# A nanobody interface with a family 52 glycosyltransferase

The starting design was a 126-residue nanobody whose CDR3 lay along a strand of its target, a family 52 glycosyltransferase from the Vibrio harveyi group (possibly a single domain of it). Every structure and effect on binding described here was computationally predicted, not measured.

Target sequence: MEKTFLFTQPISDLVTEDGKIELYKEISEKYNITVIKPHPRECTDYTKHFSCLVLDKFIPAEVLISPDDKNVHLYTLNSTSVLNLKEVNDNIQVDLLALDLHDFLTQWKTDKNLK

Starting nanobody: QVQLQESGGGLVQAGGSLRLSCAASGNIDFIYFMGWYRQAPGKERELVASITYNGSTDYADSVKGRFTISRDNAKNTVYLQMNSLKPEDTAVYYCAALAAVSVTTPYGRRTFYRYWGQGTQVTVSS

Predicted complex (target, then binder):
């Protein structure tokens, strides 16, 4: 079964909480996210906004990935530490959506006419 | 596409030194790490040394203190200085990079893949 993760990040210093939820909903729909893994430093309750599986934010990422998994896809804005999971299973696909987080969010807010 | 070009291999006497170079080229967006793997006949490929984009290094135990990896960010080039070479260091050495290329995506998505060079032979004679 295909597992498509969104690893979220604490970005509230760059966007509002509502903007963060809107962004992650766009990502979730676009990439068919099936699992949300919240960052441990976030206080956001993603279960209020998403119908997909929302994991406990304190679960270590390493236990989510089996060396034998073949259909794992992981999305994040710019968390480069998740790339270390390819040492556990190099067949997982890892996408970073925003290597420069500030520029990405600035352009996204401009496109959405948000503050 | 990322291409990795190795150079600097060859034949050397035990106790000698070699310096390997690997230059990355292509439509590279971001290189997370570059490094060196080696494979001796009949053995599995093993990591020798790696350096991440932020300068952090890792070494196989068998080469610690003898090999040094370094990076020239301006040239997307990694070097492996191999000192005090031993016959058991004889292998084909492969450059590898974990990198994303520039692709057209709605958000500038960066998909990371591991790329390999063609390999360069290092032979250490006794």
């Amino acid at each position: 079964m295909e597992k498509t993760f969104l690893f979220t990040q604490p970005i509230s210093d760059l966007v509002t909480e509502d903007g963060k939820i809107e962004l992650y909903k766009e990502i979730s729909e676009k990439y068919n996210i099936t699992v949300i893994k919240p960052h441990p430093r976030e206080c956001t309750d993603y279960t209020k906004h998403f119908s997909c599986l929302v994991l406990d934010k304190f679960i270590p990422a390493e236990v989510l990935i089996s060396p034998d998994d073949k259909n794992v896809h992981l999305y994040t804005l710019n968390s480069t530490s998740v790339l270390n999971l390819k040492e556990v299973n190099d067949n997982i696909q890892v996408d970073l959506l925003a290597l420069d987080l500030h520029d990405f969010l600035t352009q996204w807010k401009t496109d959405k006419n948000l503050k | 596409q990322v291409q990795l070009q190795e150079s600097g291999g060859g034949l050397v006497q035990a106790g000698g030194s070699l310096r390997l170079s690997c230059a990355a080229s292509g439509n590279i967006d971001f290189i997370y790490f570059m490094g060196w793997y080696r494979q001796a006949p009949g053995k599995e490929r093993e990591l020798v040394a790696s350096i991440t984009y932020n300068g952090s290094t890792d070494y196989a135990d068998s080469v610690k203190g003898r090999f040094t990896i370094s990076r020239d960010n301006a040239k997307n080039t990694v070097y492996l200085q191999m000192n005090s070479l031993k016959p058991e260091d004889t292998a084909v050495y492969y450059c590898a990079a974990l990198a994303a290329v520039s692709v057209t995506t709605p958000y500038g998505r960066r998909t990371f893949y591991r790329y390999w060079g063609q390999g360069t032979q290092v032979t250490v004679s006794s």

Residues are numbered sequentially along each chain, not by an antibody scheme. The binder's Arg110 and Phe112 made backbone hydrogen bonds with target Leu96 and Val94, while its Arg109 and Thr111 engaged target Asp95 between them. Binder Tyr107 rested against target Lys30 and Phe104, and binder Arg114 formed salt bridges with target Glu87 and Asp90. CDR1 and CDR2 added contacts around target Thr80, Leu83 and Leu99.

## CDR3 and the adjoining CDR2 contact

Following the swap of phenylalanine 112 to tyrosine, the target was predicted to be bound about as well as by the starting design, which remained the current lead. Phenylalanine had packed against target Leu83 and Leu96. The mutant could not be placed with confidence, so the role of the added hydroxyl was unclear.

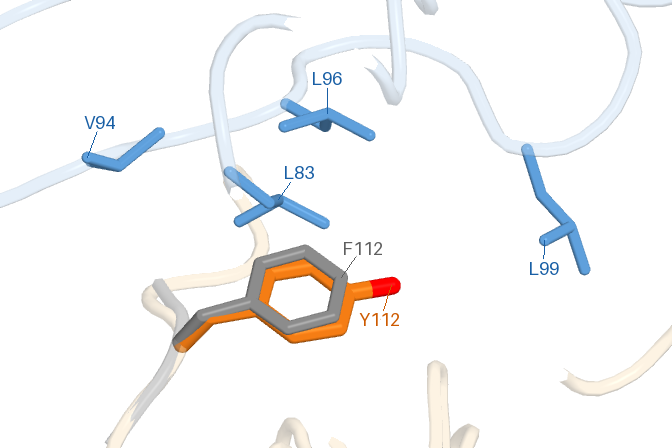
Phenylalanine 112 to tyrosine, with the old side chain gray, the new one orange, and target Leu83, Val94, Leu96 and Leu99 blue. These views use one predicted model apiece and draw its polar contacts as dashes; some don't hold up in repeat predictions, and the text doesn't count them.

Carrying proline 106 to asparagine, the binder formed a weaker predicted interaction than the current lead. The proline had no consistent target contact, and the mutant's position was uncertain. Contacts did not explain the loss, although proline's rigidity may have helped shape CDR3.

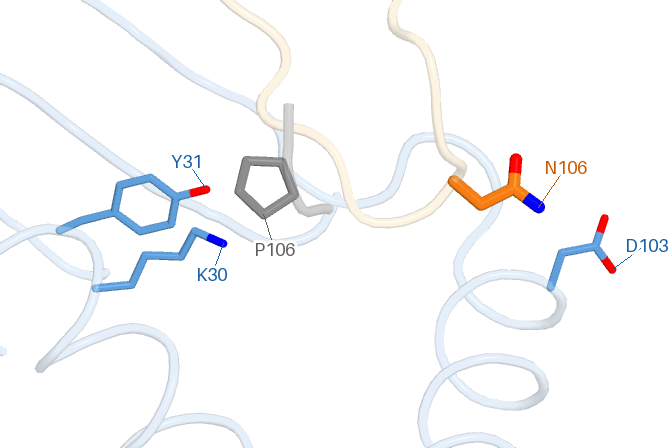
Proline 106 to asparagine, overlaid on the earlier pose, with target Lys30, Tyr31 and Asp103.

Against the current lead, the mutant combining tyrosine 107 to phenylalanine, arginine 109 to lysine and arginine 114 to glutamine lost on predicted affinity. No reliable pose emerged. Binder Arg109 had paired with target Asp95 and hydrogen-bonded to target Tyr75, a double role that lysine might fill poorly, and glutamine lacked the charge for the salt bridges at 114. No single swap could be blamed.

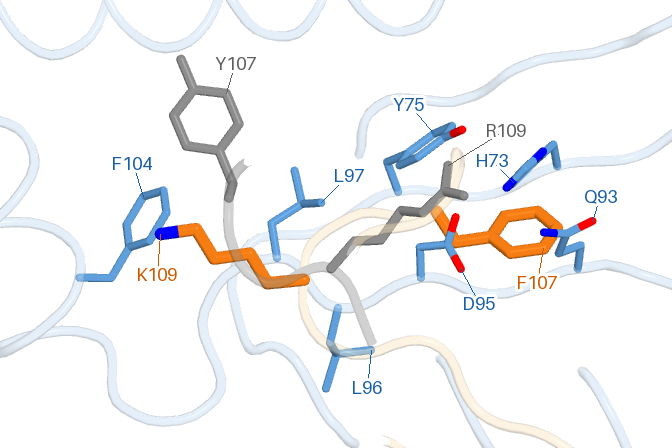
Tyrosine 107 to phenylalanine and arginine 109 to lysine, overlaid on the earlier pose, near target Tyr75, Asp95, Leu97 and Phe104.

After tyrosine 53 to valine in CDR2, the target was expected to be bound less well than by the current lead. The ring had rested on target Thr80, which the shorter valine perhaps could not reach, though the mutant's placement was too doubtful to tell.

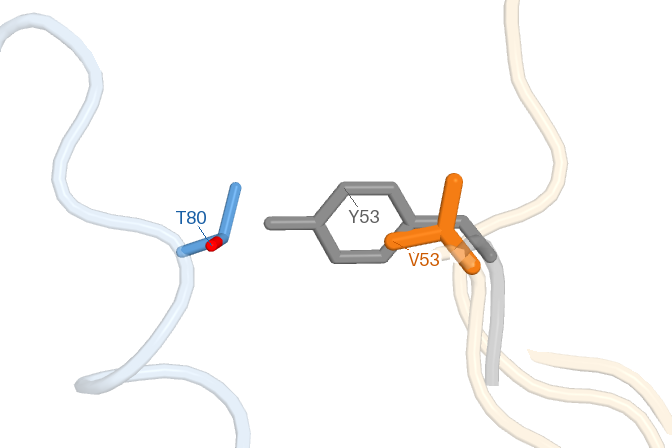
Tyrosine 53 to valine, overlaid on the earlier pose, with target Thr80.

## Along the target strand

With leucine 98 to tyrosine and threonine 111 to phenylalanine, the binder's modelled interaction was weaker than the current lead's. The leucine had contacted target Lys86, and the threonine had hydrogen-bonded to target Asp95. Phenylalanine cannot donate that bond, but with paired swaps and no dependable structure, the cause stayed open.

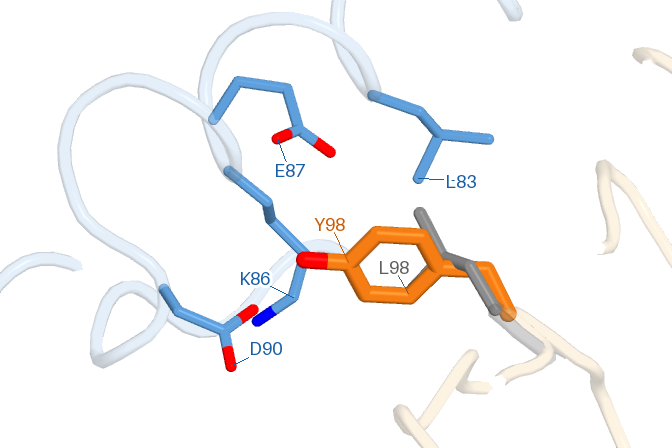
Leucine 98 to tyrosine, overlaid on the earlier pose, with target Leu83, Lys86, Glu87 and Asp90.

The threonine 111 to histidine mutant lost to the current lead on computed affinity. Its pose was unresolved, but a bulkier, mostly neutral ring was plausibly a poorer partner for target Gln93 and Asp95 than threonine had been.

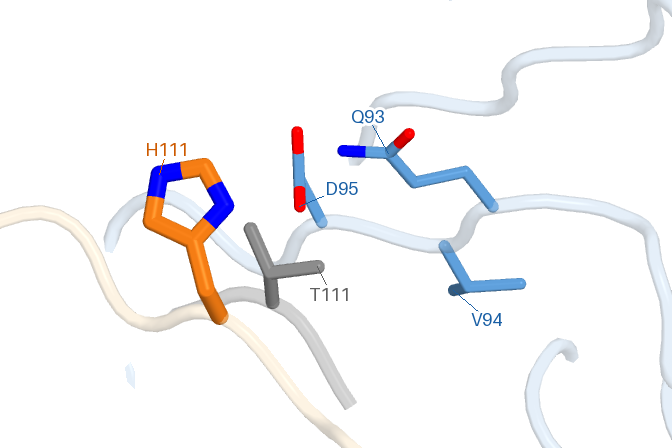
Threonine 111 to histidine, overlaid on the earlier pose, with target Gln93, Val94 and Asp95.

Following aspartate 29 to valine, arginine 110 to tyrosine and threonine 111 to arginine, the target was predicted to be bound better, and this mutant became the current lead. Valine packed against target Leu99, which aspartate had only grazed. Tyrosine kept the backbone bond and spread across target Leu96, Leu97, Ala98 and Leu99, while the new arginine formed a salt bridge with target Asp95. Binder Arg114 meanwhile traded its salt bridge with target Glu87 for a hydrogen bond to that residue's backbone. Nonpolar coverage and charge pairing could both have helped, but their contributions were not separated.

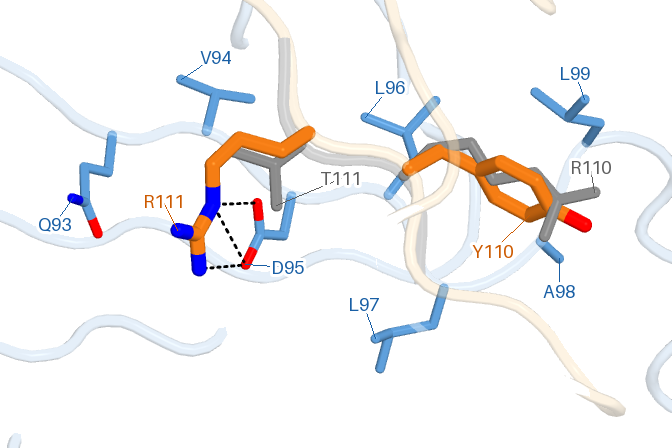
Arginine 110 to tyrosine and threonine 111 to arginine, along target Gln93 to Leu99.

Carrying phenylalanine 112 to leucine, the binder formed a stronger predicted interaction than the current lead, and the swap was kept. Leucine preserved the backbone bond and the contacts with target Leu83 and Leu96, and also packed against target Val94, suggesting that a branched aliphatic chain fitted this nonpolar patch better than a ring. Binder Tyr32 shifted from target Thr80 to Leu96, and binder Leu98 lost contact with target Lys86.

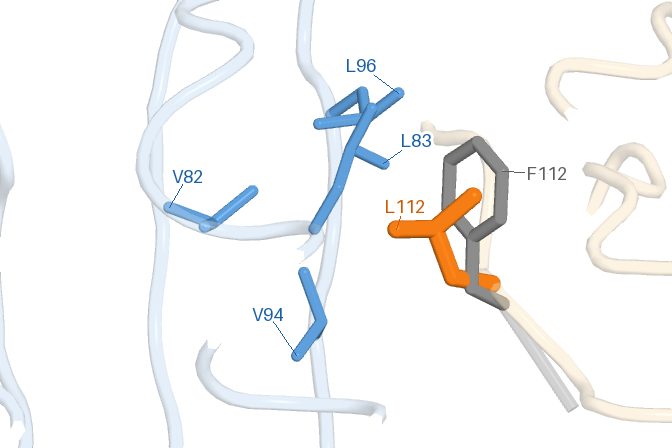
Phenylalanine 112 to leucine, among target Val82, Leu83, Val94 and Leu96.

## Where strand and helix meet

Against the current lead, the phenylalanine 33 to tyrosine mutant roughly tied on predicted affinity and was not retained. This CDR1 phenylalanine had made no lasting contact, and tyrosine merely brushed target Glu87, apparently too lightly to matter.

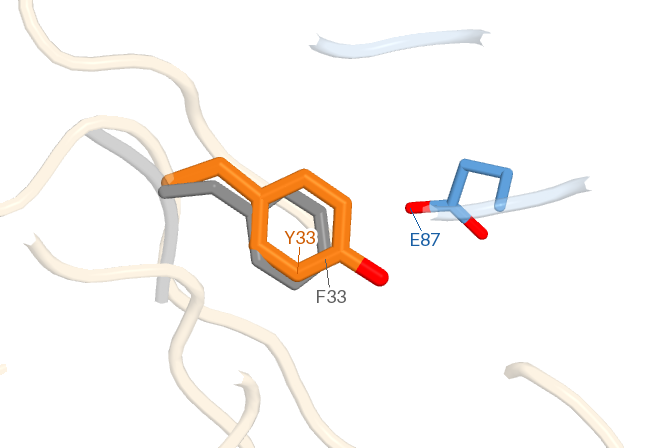
Phenylalanine 33 to tyrosine, beside target Glu87.

After arginine 111 to histidine and arginine 114 to lysine, the target was expected to be bound far less well than by the current lead. In the lead as modelled here, these arginines formed salt bridges with target Asp95 and Glu87, respectively. The mutant had no trustworthy pose; histidine's lack of a steady charge, lysine's shorter reach, or both may have been responsible.

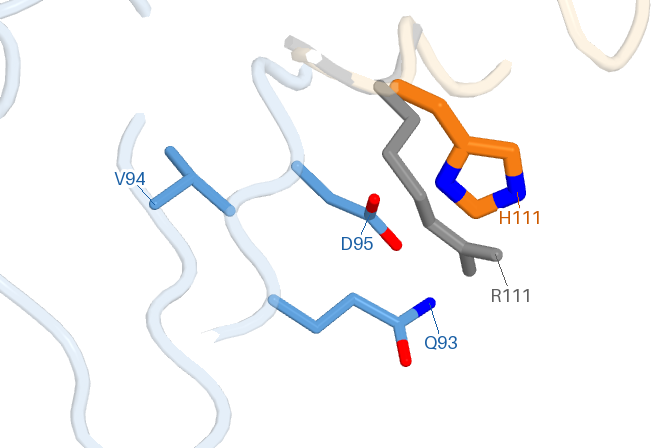
Arginine 111 to histidine, with target Gln93, Val94 and Asp95.

With leucine 112 to isoleucine, the binder's computed interaction about matched that of the current lead, so leucine stayed. Both isomers contacted target Leu83, Val94 and Leu96 and kept the backbone bond, implying that the patch tolerated either branching pattern.

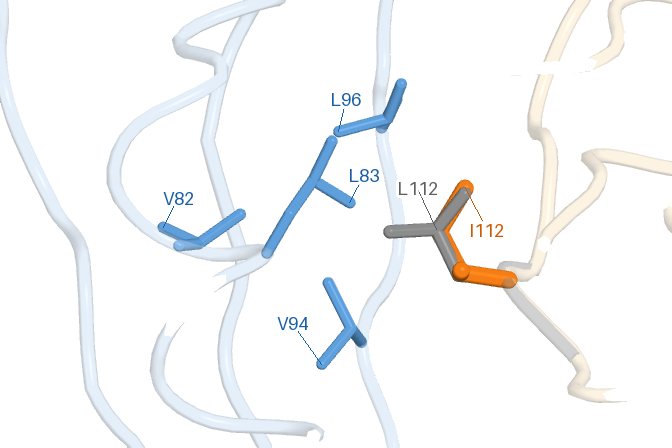
Leucine 112 to isoleucine, among target Val82, Leu83, Val94 and Leu96.

The mutant combining tyrosine 32 to asparagine, leucine 98 to phenylalanine and tyrosine 113 to phenylalanine lost heavily to the current lead on predicted affinity. Binder Tyr32 and Leu98 had both covered target Leu83, whereas binder Tyr113 had scarcely reached target Lys86. Disturbed packing on that helix was a reasonable guess, but the swaps were untested singly and the complex was poorly defined.

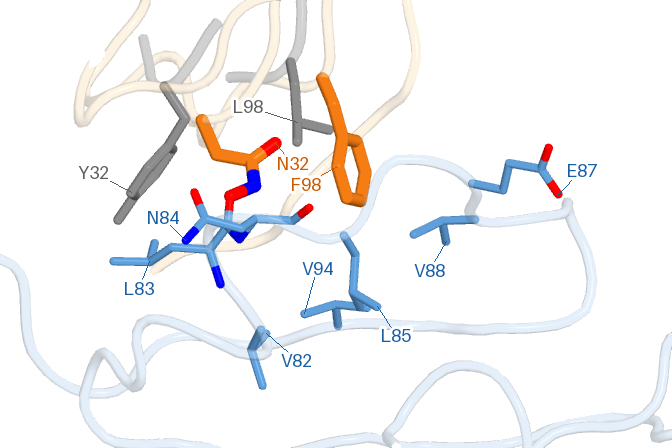
Leucine 98 to phenylalanine and tyrosine 32 to asparagine, near target Leu83, Asn84, Glu87 and Val94.

Following valine 101 to threonine in CDR3, the target was predicted to be bound far worse than by the current lead. Neither residue made a persistent target contact, so the contacts offered no explanation for the cost of replacing a methyl group with a hydroxyl.

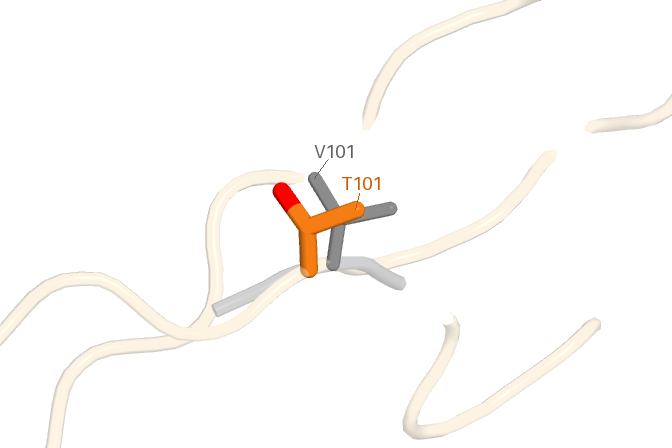
Valine 101 to threonine, with no target residue close enough to be drawn.

Carrying arginine 114 to leucine, the binder formed a much weaker modelled interaction than the current lead. Arginine had paired with target Glu87, which a nonpolar side chain cannot do. Although the mutant's orientation was uncertain, this acidic corner seemed to favor a long, positive hydrogen-bond donor.

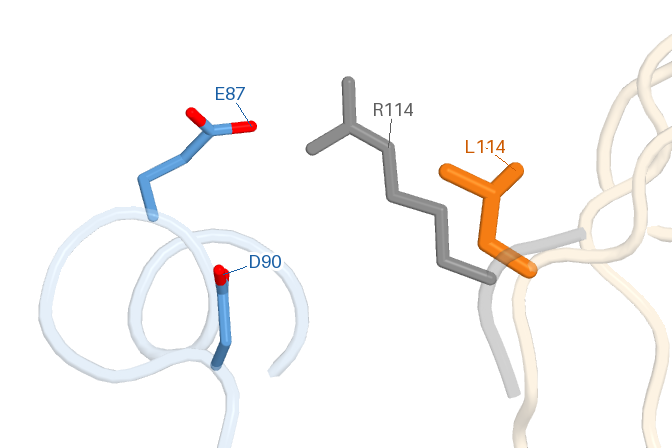
Arginine 114 to leucine, with target Glu87 and Asp90.

## The CDR3 tip and the acidic contacts

Against the current lead, the mutant with tyrosine 107 to phenylalanine and glycine 108 to leucine won by a wide margin on predicted affinity and replaced it. Tyrosine had by then only skimmed target Lys30, whereas phenylalanine settled against both Lys30 and Tyr31. Leucine exchanged glycine's faint contacts with target Leu96 and Leu97 for a faint one with target Tyr31, and binder Phe33 gained packing against target Glu87. Closer ring packing or a less flexible loop might explain the gain; neither swap was tested alone.

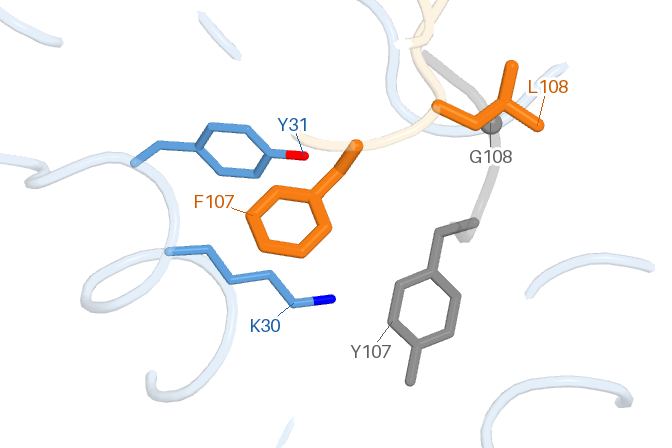
Tyrosine 107 to phenylalanine and glycine 108 to leucine, with the old binder overlaid on the new pose, beside target Lys30 and Tyr31.

After arginine 111 to aspartate, the target was expected to be bound far more weakly than by the current lead. No convincing pose was obtained, but reversing the charge presumably turned the salt bridge with target Asp95 into repulsion.

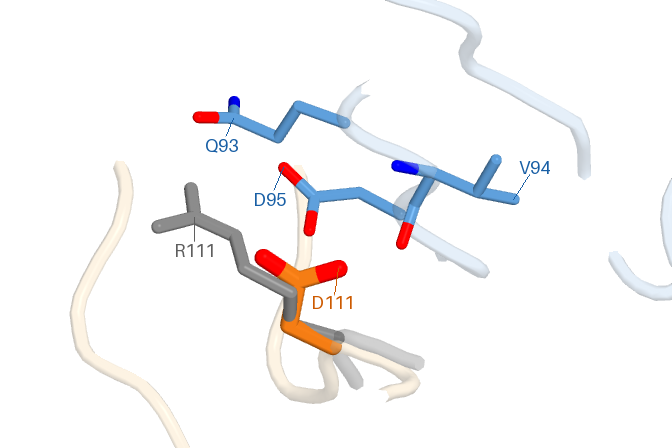
Arginine 111 to aspartate, overlaid on the earlier pose, with target Gln93, Val94 and Asp95.

With phenylalanine 33 to lysine, the binder's predicted interaction was stronger than the current lead's, and the swap was kept. Lysine retained the packing against target Glu87 and added a salt bridge, which neither aromatic residue could offer and which probably accounted for the gain. Binder Leu98 also came to rest against this glutamate.

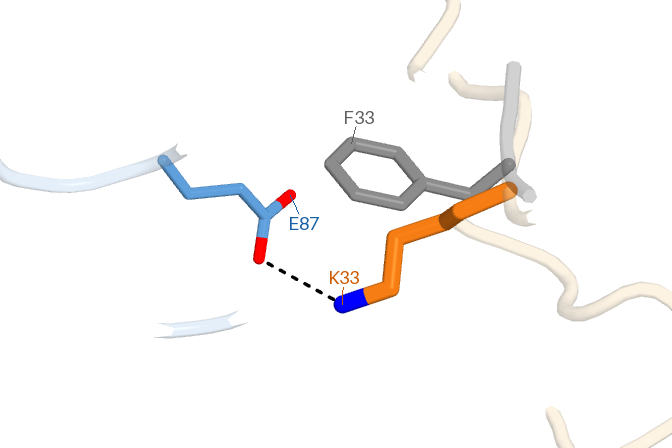
Phenylalanine 33 to lysine, beside target Glu87.

## The interface as a whole

This mutant was the best design overall, with a confidently modelled interface and far better predicted binding than the start. It carried the new residues Val29, Lys33, Phe107, Leu108, Tyr110, Arg111 and Leu112.

Final nanobody: QVQLQESGGGLVQAGGSLRLSCAASGNIVFIYKMGWYRQAPGKERELVASITYNGSTDYADSVKGRFTISRDNAKNTVYLQMNSLKPEDTAVYYCAALAAVSVTTPFLRYRLYRYWGQGTQVTVSS

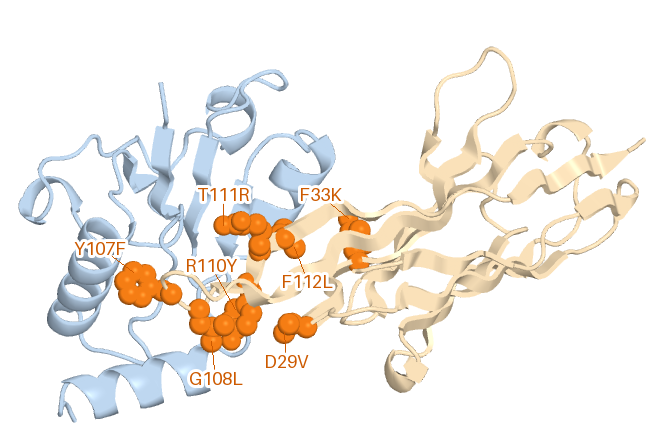
The final complex, with the target pale blue, the binder pale orange and side chains that differ from the start as orange spheres.

The predictions favored a CDR3 held to the target strand by backbone bonds from binder positions 110 and 112, with leucine or isoleucine at 112. They also favored positive side chains facing the target's acids: binder Arg109 and Arg111 at target Asp95, and binder Lys33 and Arg114 at target Glu87. Nonpolar and aromatic packing completed the interface, although the evidence came from combined swaps. Binder Val29 and Tyr110 covered target Leu99, binder Tyr32 and Leu98 covered target Leu83, and binder Phe107 lay on target Lys30 and Tyr31.

In the binder, the predictions argued against aspartate or histidine at 111, leucine at 114 and valine at 53. They also disfavored the polar replacements tried for Val101 and Pro106, even though neither residue held a steady contact with the target.